A nanobody against a TraR/DksA family regulator

Our target is a TraR/DksA family transcriptional regulator from Bacteroidota, or possibly one domain of it: MKKTTDEIRLKVVAEIEKTEKTITKLEELSKPVTSTDAIGHVSRMNSINNDTVLAIPLNNAKIKLASLNKVMAQIGTDDFGKCLKCHKPIALGRILFRPQSLLCIKCAK

Our starting binder is a nanobody of 112 residues: EVQLVESGGGLVQAGGSLRLSCVASGITVSTSALAWYRQPPGNERDWVATIYPRTIVYADSVKGRFTVSRDNAKNTLYLQMNSLEPEDTATYYCWDYKRKIWGQGTLVTVSS

Folding the sequences together gives this model.
């Protein structure tokens, strides 16, 4: 009902806020160093290495955010809580534990 | 003290456009999770859109017609409503998720 929908929406919003903060932090750590320091080349090499090392966790966080945004748009509709692959209901416990879930546990191999 | 004040509602013909404002005090709009909700006459409040620092999410019923934006200098959240339909008639509310505070609402009436 509407009360359970409100609880799920609040949980999804909280997870979105957390994920956005993670993305912001990872992007800050990934930014090229804009100033030339006394050793110049080391700063540029460090920037390149940081971009490479952080690309996987940054991409994963962006994928999680995209899934959460899709869930947010579906809350309160007939499509909410249905697996994208098999169209069967996703267990409520899975939704509450992993709000970004778009697949049921069987389809999420 | 946190306060949200909506304005800009009124009577508009179907197909028309209207822009709503939500002026915030006590919070910073650019860093807050805020939402637009609407309550059609005699019905429960329905979610319209949510804005986060990095993303905006819309309900399917308004996607492509409504646009949320903000003006950080005025600490104001906007809802641009285009291609309005009579089904969009409602009192529109601004909502702060963190503090669970509603504005007082602004009435939008869309006539056929």
């Amino acid at each position: 009902m509407k009360k359970t929908t409100d609880e799920i929406r609040l949980k999804v919003v909280a997870e979105i806020e957390k994920t956005e903060k993670t993305i912001t932090k990872l992007e800050e750590l990934s930014k090229p160093v804009t100033s030339t320091d006394a050793i110049g080349h080391v700063s540029r090499m460090n920037s390149i290495n940081n971009d490479t090392v952080l690309a996987i966790p940054l991409n994963n966080a962006k994928i999680k955010l995209a899934s959460l945004n899709k869930v947010m748009a579906q809350i309160g509709t007939d499509d909410f809580g249905k697996c994208l692959k098999c169209h069967k209901p996703i267990a409520l416990g899975r939704i509450l534990f992993r709000p970004q879930s778009l697949l049921c546990i069987k389809c999420a191999k | 003290e946190v306060q949200l004040v909506e304005s800009g509602g009124g009577l508009v013909q179907a197909g028309g456009s209207l822009r709503l404002s939500c002026v915030a005090s006590g919070i910073t709009v650019s860093t807050s999770a805020l939402a637009w909700y609407r309550q059609p006459p005699g019905n429960e409040r329905d979610w319209v859109a949510t804005i986060y620092p990095r993303t905006i999410v819309y309900a399917d019923s308004v996607k492509g017609r409504f646009t949320v934006s903000r003006d950080n200098a005025k600490n104001t959240l906007y809802l641009q409503m285009n291609s309005l339909e009579p089904e969009d008639t409602a009192t529109y509310y601004c909502w702060d998720y963190k503090r669970k505070i509603w504005g007082q609402g602004t009435l939008v009436t869309v006539s056929s």

The site to watch lies on the target's helices, where hydrophobic residues such as Val13, Ile16, Ile23 and Met72 mix with polar ones such as Arg9, Glu20 and Asn69. Numbering runs sequentially along each chain, without an antibody scheme.

Every structure and outcome here is computed, and nothing is measured at the bench. We compare each variant with the parent sequence, meaning the best design so far. That is initially the starting binder, which the model cannot place on the target with confidence.

We begin with T55R in the binder's CDR2 loop and Y97E in CDR3. With these replacements, the modelled complex seems more loosely bound. Both add a charge, but neither design has a reliable placement, so contacts cannot explain the loss.

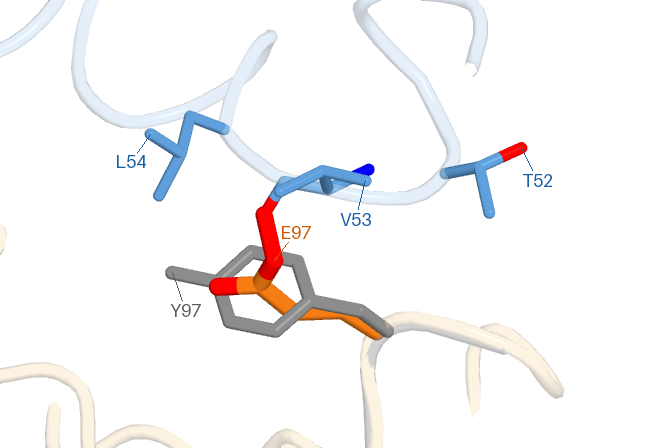
Y97E with target Thr52, Val53 and Leu54, the old binder laid onto the new pose; in all close-ups, old side chains are gray, new ones orange and target residues blue. Here and below, any dashes link polar atoms that lie close in one sampled model; the description keeps to bonds found in a majority of the models.

The pair Y52L and P53A is worth a look, because it is predicted to impair binding. CDR2 gives up an aromatic ring and a rigid proline, but the placement is still too uncertain to interpret.

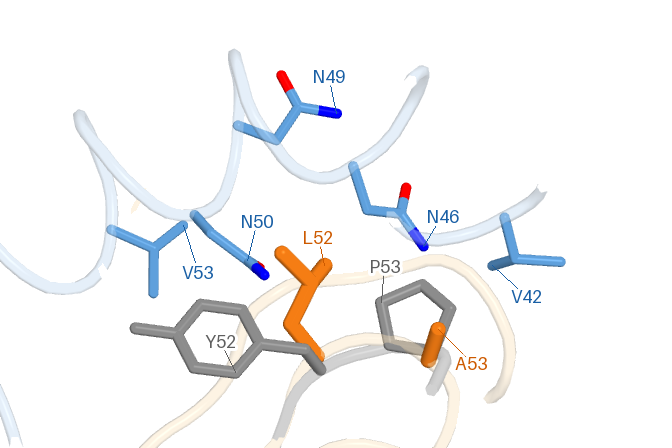
Y52L and P53A with target Asn46, Asn49 and Val53, the old binder laid onto the new pose.

The form carrying T50Y and T55S is predicted to grip the target more tightly, and a credible interface appears. The binder's Tyr50 rests against target Val13, Ile16 and Met72. Its Ser55 hydrogen-bonds to target Glu20 and Asn69, with a backbone bond to Glu20 as well. Either replacement could drive the gain, and both enter the parent sequence.

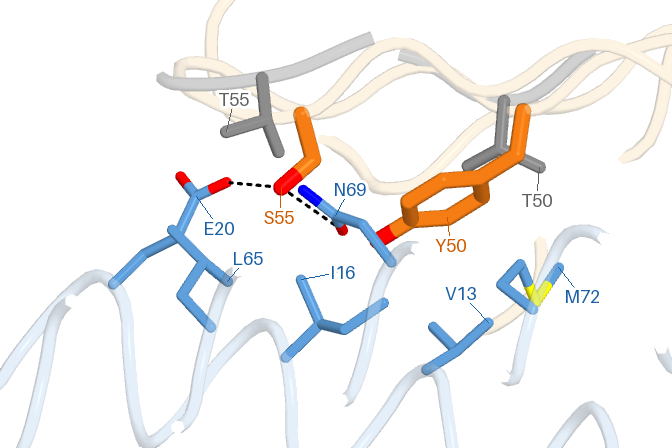
T50Y and T55S with target Val13, Ile16, Glu20, Asn69 and Met72.

With S55R, the modelled complex seems far more loosely bound, and its pose becomes uncertain. Arginine might look a natural partner for the target's Glu20, but it is probably too long for the space where serine makes its close hydrogen bonds.

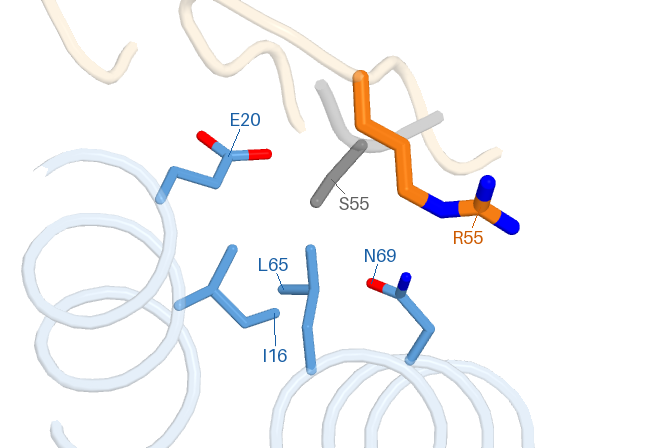
S55R with target Ile16, Glu20, Leu65 and Asn69.

Y52F with Y97F deserves attention, because it greatly improves predicted binding. Each replacement removes a hydroxyl and keeps the ring. Binder residue 52 moves from target Glu17 and Glu20 to Val13 and Ile16, while residue 97, in CDR3, trades Leu10 for Arg9 and keeps Val13. Elsewhere, the binder's Trp47 loses target Arg9 and Met72, and its Tyr50 loses Val13. The plain rings plausibly settle better on this hydrophobic patch, though we cannot divide the credit. Both are carried forward.

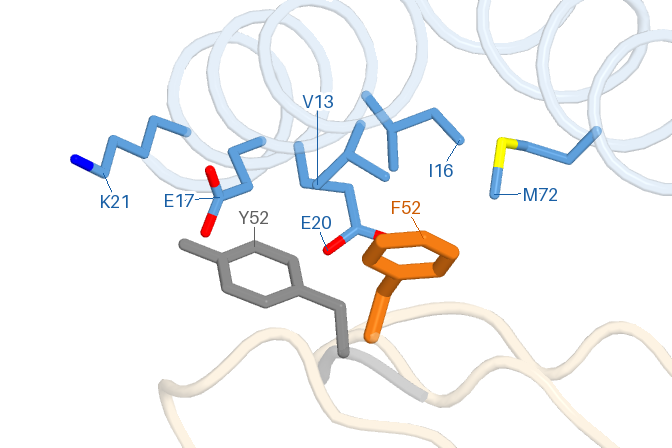
Y52F with target Val13, Ile16, Glu17 and Glu20.

The R54M and F97Y form is expected to hold the target less tightly. The binder's Arg54 lies along target Glu20 and Ile23 and forms a salt bridge with Glu27; methionine keeps the packing and adds Thr24, but loses the bridge. Binder Tyr97 keeps target Val13 but exchanges Arg9 for Ala14, and the binder's Trp47 and Tyr50 regain their earlier contacts. That reversal hints that the hydroxyl at 97 shifts the fit, although methionine may contribute.

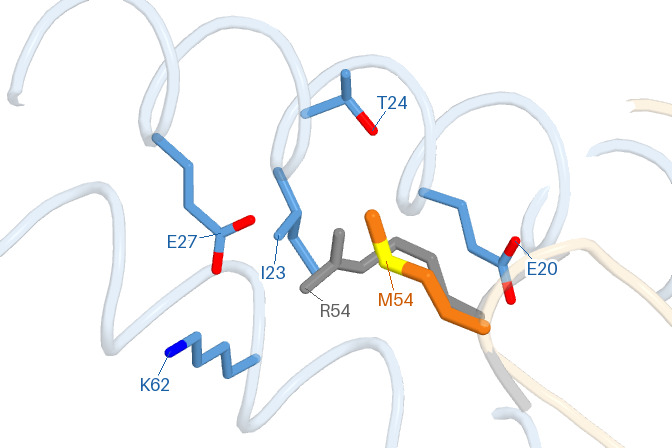
R54M with target Glu20, Ile23, Thr24 and Glu27.

With P53R and S55P, the complex seems much more loosely bound in the prediction, and no dependable pose remains. The binder's Pro53 only grazes target Glu20, whereas its Ser55 is hydrogen-bonded there. Proline at 55 has neither a hydroxyl nor a backbone NH to offer, which makes it a likely culprit.

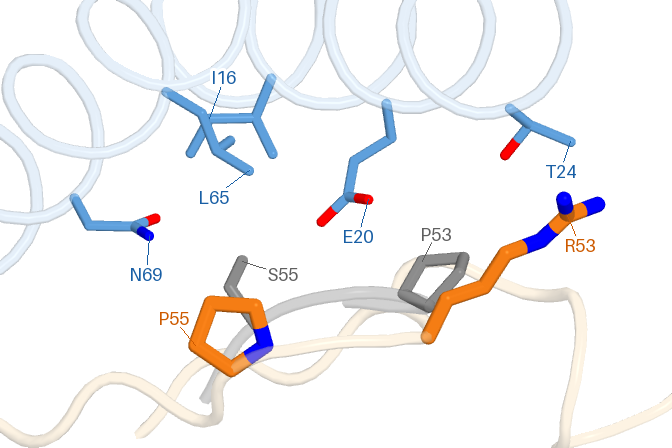
P53R and S55P with target Glu20, Thr24 and Asn69.

P53R alone is worth examining, because it weakens predicted binding, though less severely than the pair. The new arginine leans on target Glu20 without forming a salt bridge. The binder's Phe52 loses target Val13, which its Tyr50 picks up, and its Trp47 gains Arg9 and Met72. Proline may therefore help by holding the loop's shape.

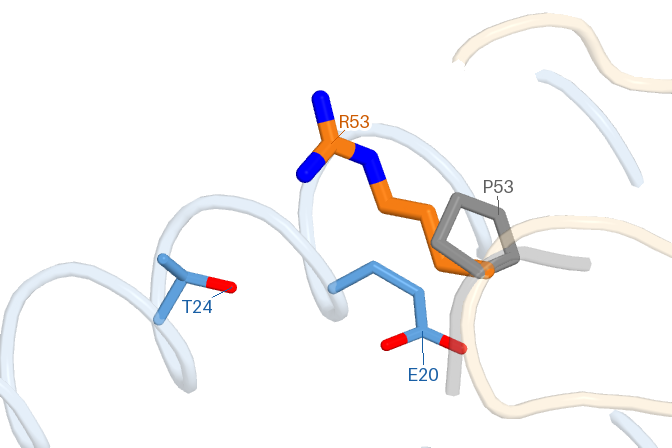
P53R with target Glu20 and Thr24.

The Y50D and P53R form is predicted to grip far less tightly, and cannot be placed with confidence. In the parent sequence, Tyr50 hydrogen-bonds to target Arg9 and packs against Met72. Aspartate complements arginine in charge, but is short and has no ring. Since P53R alone costs less, Y50D appears to add damage of its own.

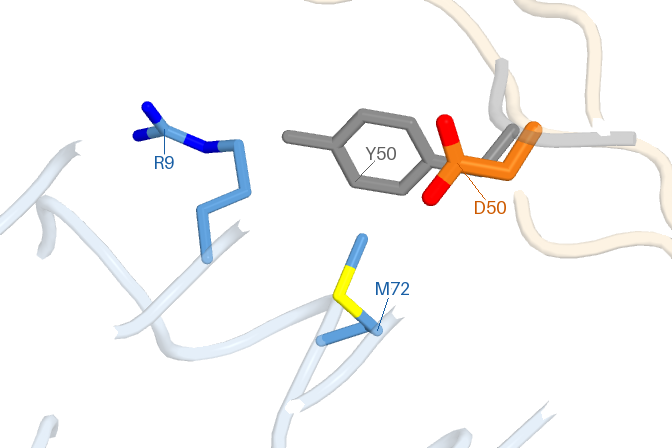
Y50D with target Arg9 and Met72, the variant laid onto the earlier design's pose.

With R54L, the modelled complex seems more tightly bound. Leucine keeps the backbone hydrogen bond to target Glu20 and the packing on Glu20 and Ile23, while giving up the salt bridge to Glu27. Exposed salt bridges often contribute little, and a compact hydrophobic side chain may cover this surface with less loss of flexibility. Leu54 joins the parent sequence. This also makes the missing bridge a weak explanation for the earlier R54M and F97Y result.

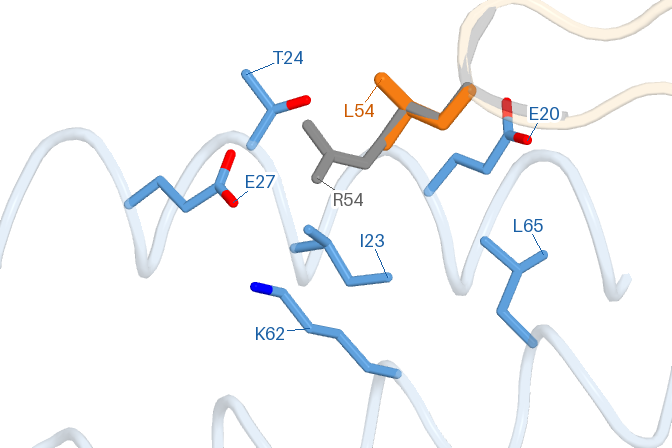
R54L with target Glu20, Ile23, Thr24 and Glu27.

Y50T with I56P merits a look, because it impairs computed binding. Threonine loses tyrosine's hydrogen bond and packing with target Arg9 and only brushes Met72, and the binder's Trp47 takes up contact with both. Binder residue 56 has no lasting target contact before or after, yet neighbouring Ser55 loses its bonds to target Glu20. The missing ring, a loop distorted by proline, or both could be responsible.

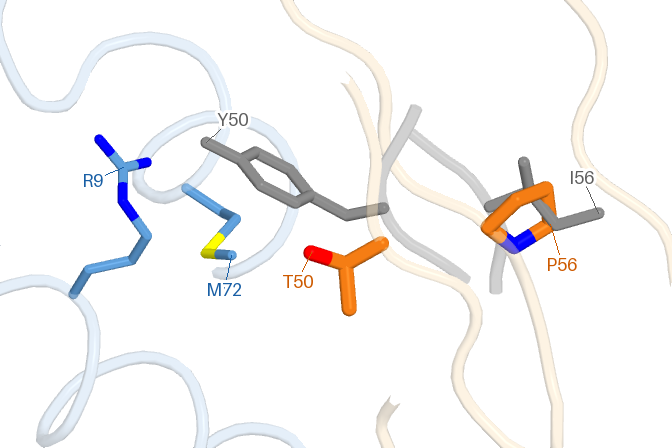
Y50T and I56P with target Arg9 and Met72.

The Y50D and F52N form is expected to grip much less tightly, with no trustworthy pose. Small polar side chains replace the rings that cover target Arg9, Met72, Val13 and Ile16. They probably suit this largely nonpolar surface poorly, though their effects cannot be separated.

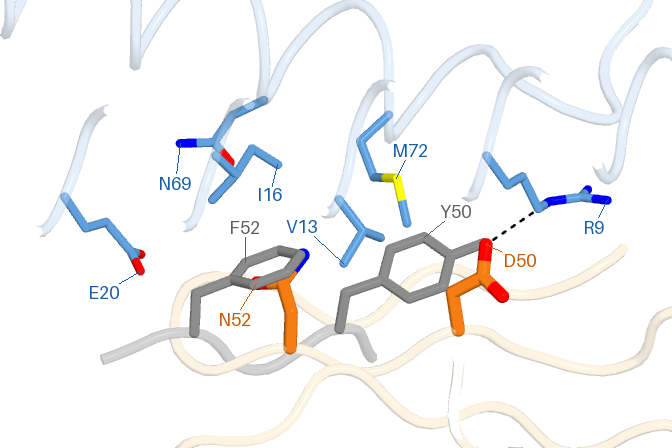
Y50D and F52N with target Arg9, Val13, Ile16 and Met72.

With L54R and S55T, the predicted complex seems more loosely bound. The binder's Arg54 recovers its salt bridge to target Glu27 and adds a hydrogen bond to Thr24, but we have already seen leucine do better here. Binder Thr55 keeps the bonds to target Glu20 and loses the one to Asn69, perhaps because its extra methyl group crowds the spot.

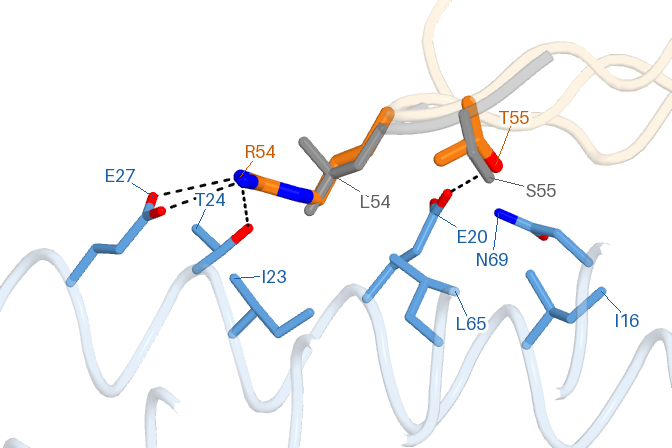
L54R and S55T with target Glu20, Thr24, Glu27 and Asn69.

F97L is worth a look, because it sharply impairs predicted binding. Leucine still touches target Val13 but no longer reaches Arg9. Hydrophobicity alone seems insufficient, and the flat phenylalanine ring is probably what spans the two.

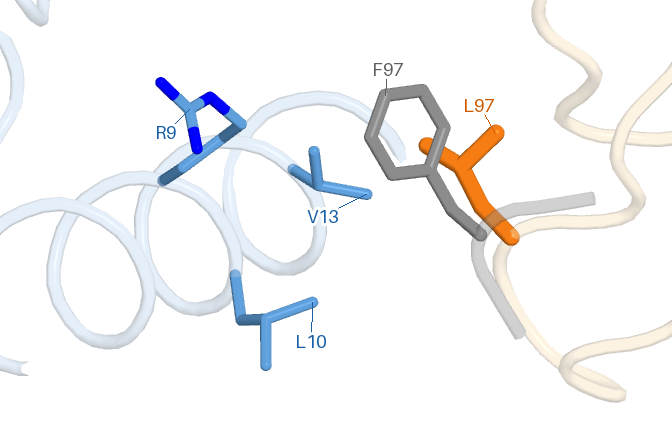
F97L with target Arg9, Leu10 and Val13.

The L54W form is predicted to grip the target far less tightly, and its placement is no longer reliable. Tryptophan is probably too bulky for the spot where leucine meets target Glu20 and Ile23.

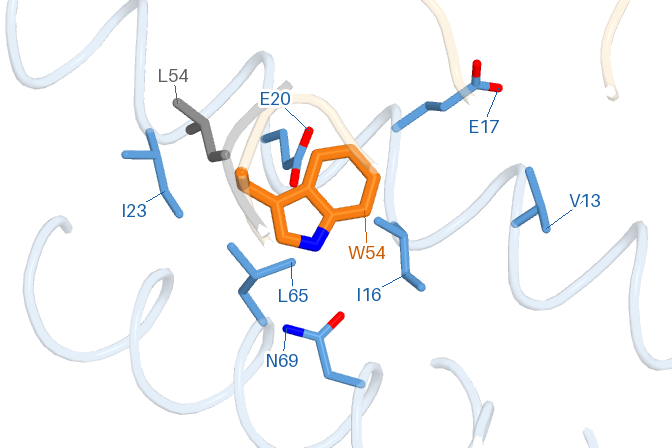
L54W with target Ile16, Glu20 and Ile23, the variant laid onto the earlier design's pose.

With L54S and K100G, the modelled complex seems far more loosely bound, again without a secure pose. Serine offers little to pack against target Ile23. The binder's Lys100 only skims target Leu10, but glycine could loosen CDR3, so either replacement may be at fault.

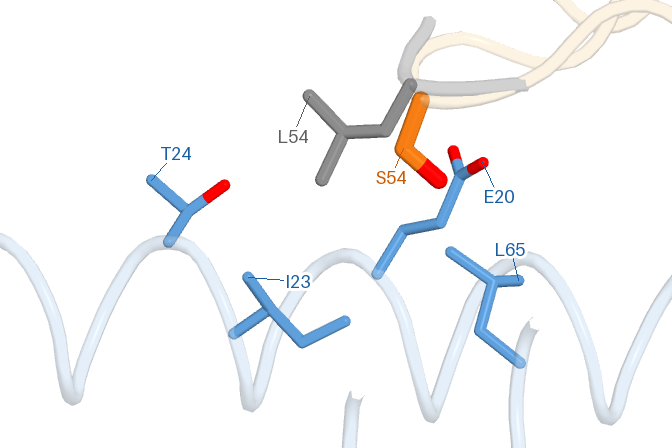
L54S with target Glu20, Ile23 and Leu65, the variant laid onto the earlier design's pose.

The best design overall therefore carries T50Y, Y52F, R54L, T55S and Y97F. It has a confidently modelled interface and is predicted to bind far better than the start: EVQLVESGGGLVQAGGSLRLSCVASGITVSTSALAWYRQPPGNERDWVAYIFPLSIVYADSVKGRFTVSRDNAKNTLYLQMNSLEPEDTATYYCWDFKRKIWGQGTLVTVSS

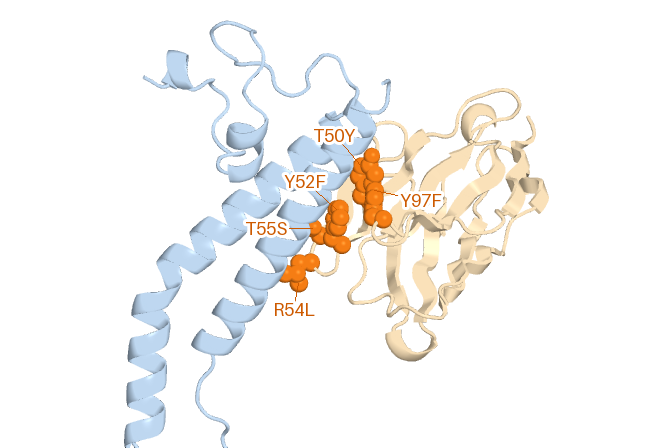
The final complex, with the target pale blue, the binder pale orange and the side chains that differ from the start as orange spheres.

So what does this target want from a binder? The predictions favor aromatic rings over its hydrophobic patch: Tyr50 against target Met72 and hydrogen-bonded to Arg9, Phe52 on Val13 and Ile16, and Phe97 across Arg9 and Val13. Around the target's Glu20, they favor a medium-sized hydrophobic residue, Leu54, which also meets Ile23, and a small hydroxyl, Ser55, linking Glu20 and Asn69. The binder's unchanged Trp47 and Val57 complete the interface at target Ala73, with Val57 also touching Asn69, and its Pro53 is best kept.

The predictions disfavor arginine at binder positions 53 to 55, despite the target's nearby glutamates, as well as tryptophan at 54 and leucine at 97. With less certainty, since these come from paired replacements, they also disfavor small polar residues at 50, 52 and 54, and proline at 55 or 56. On this surface, a close fit appears to matter more than an opposite charge.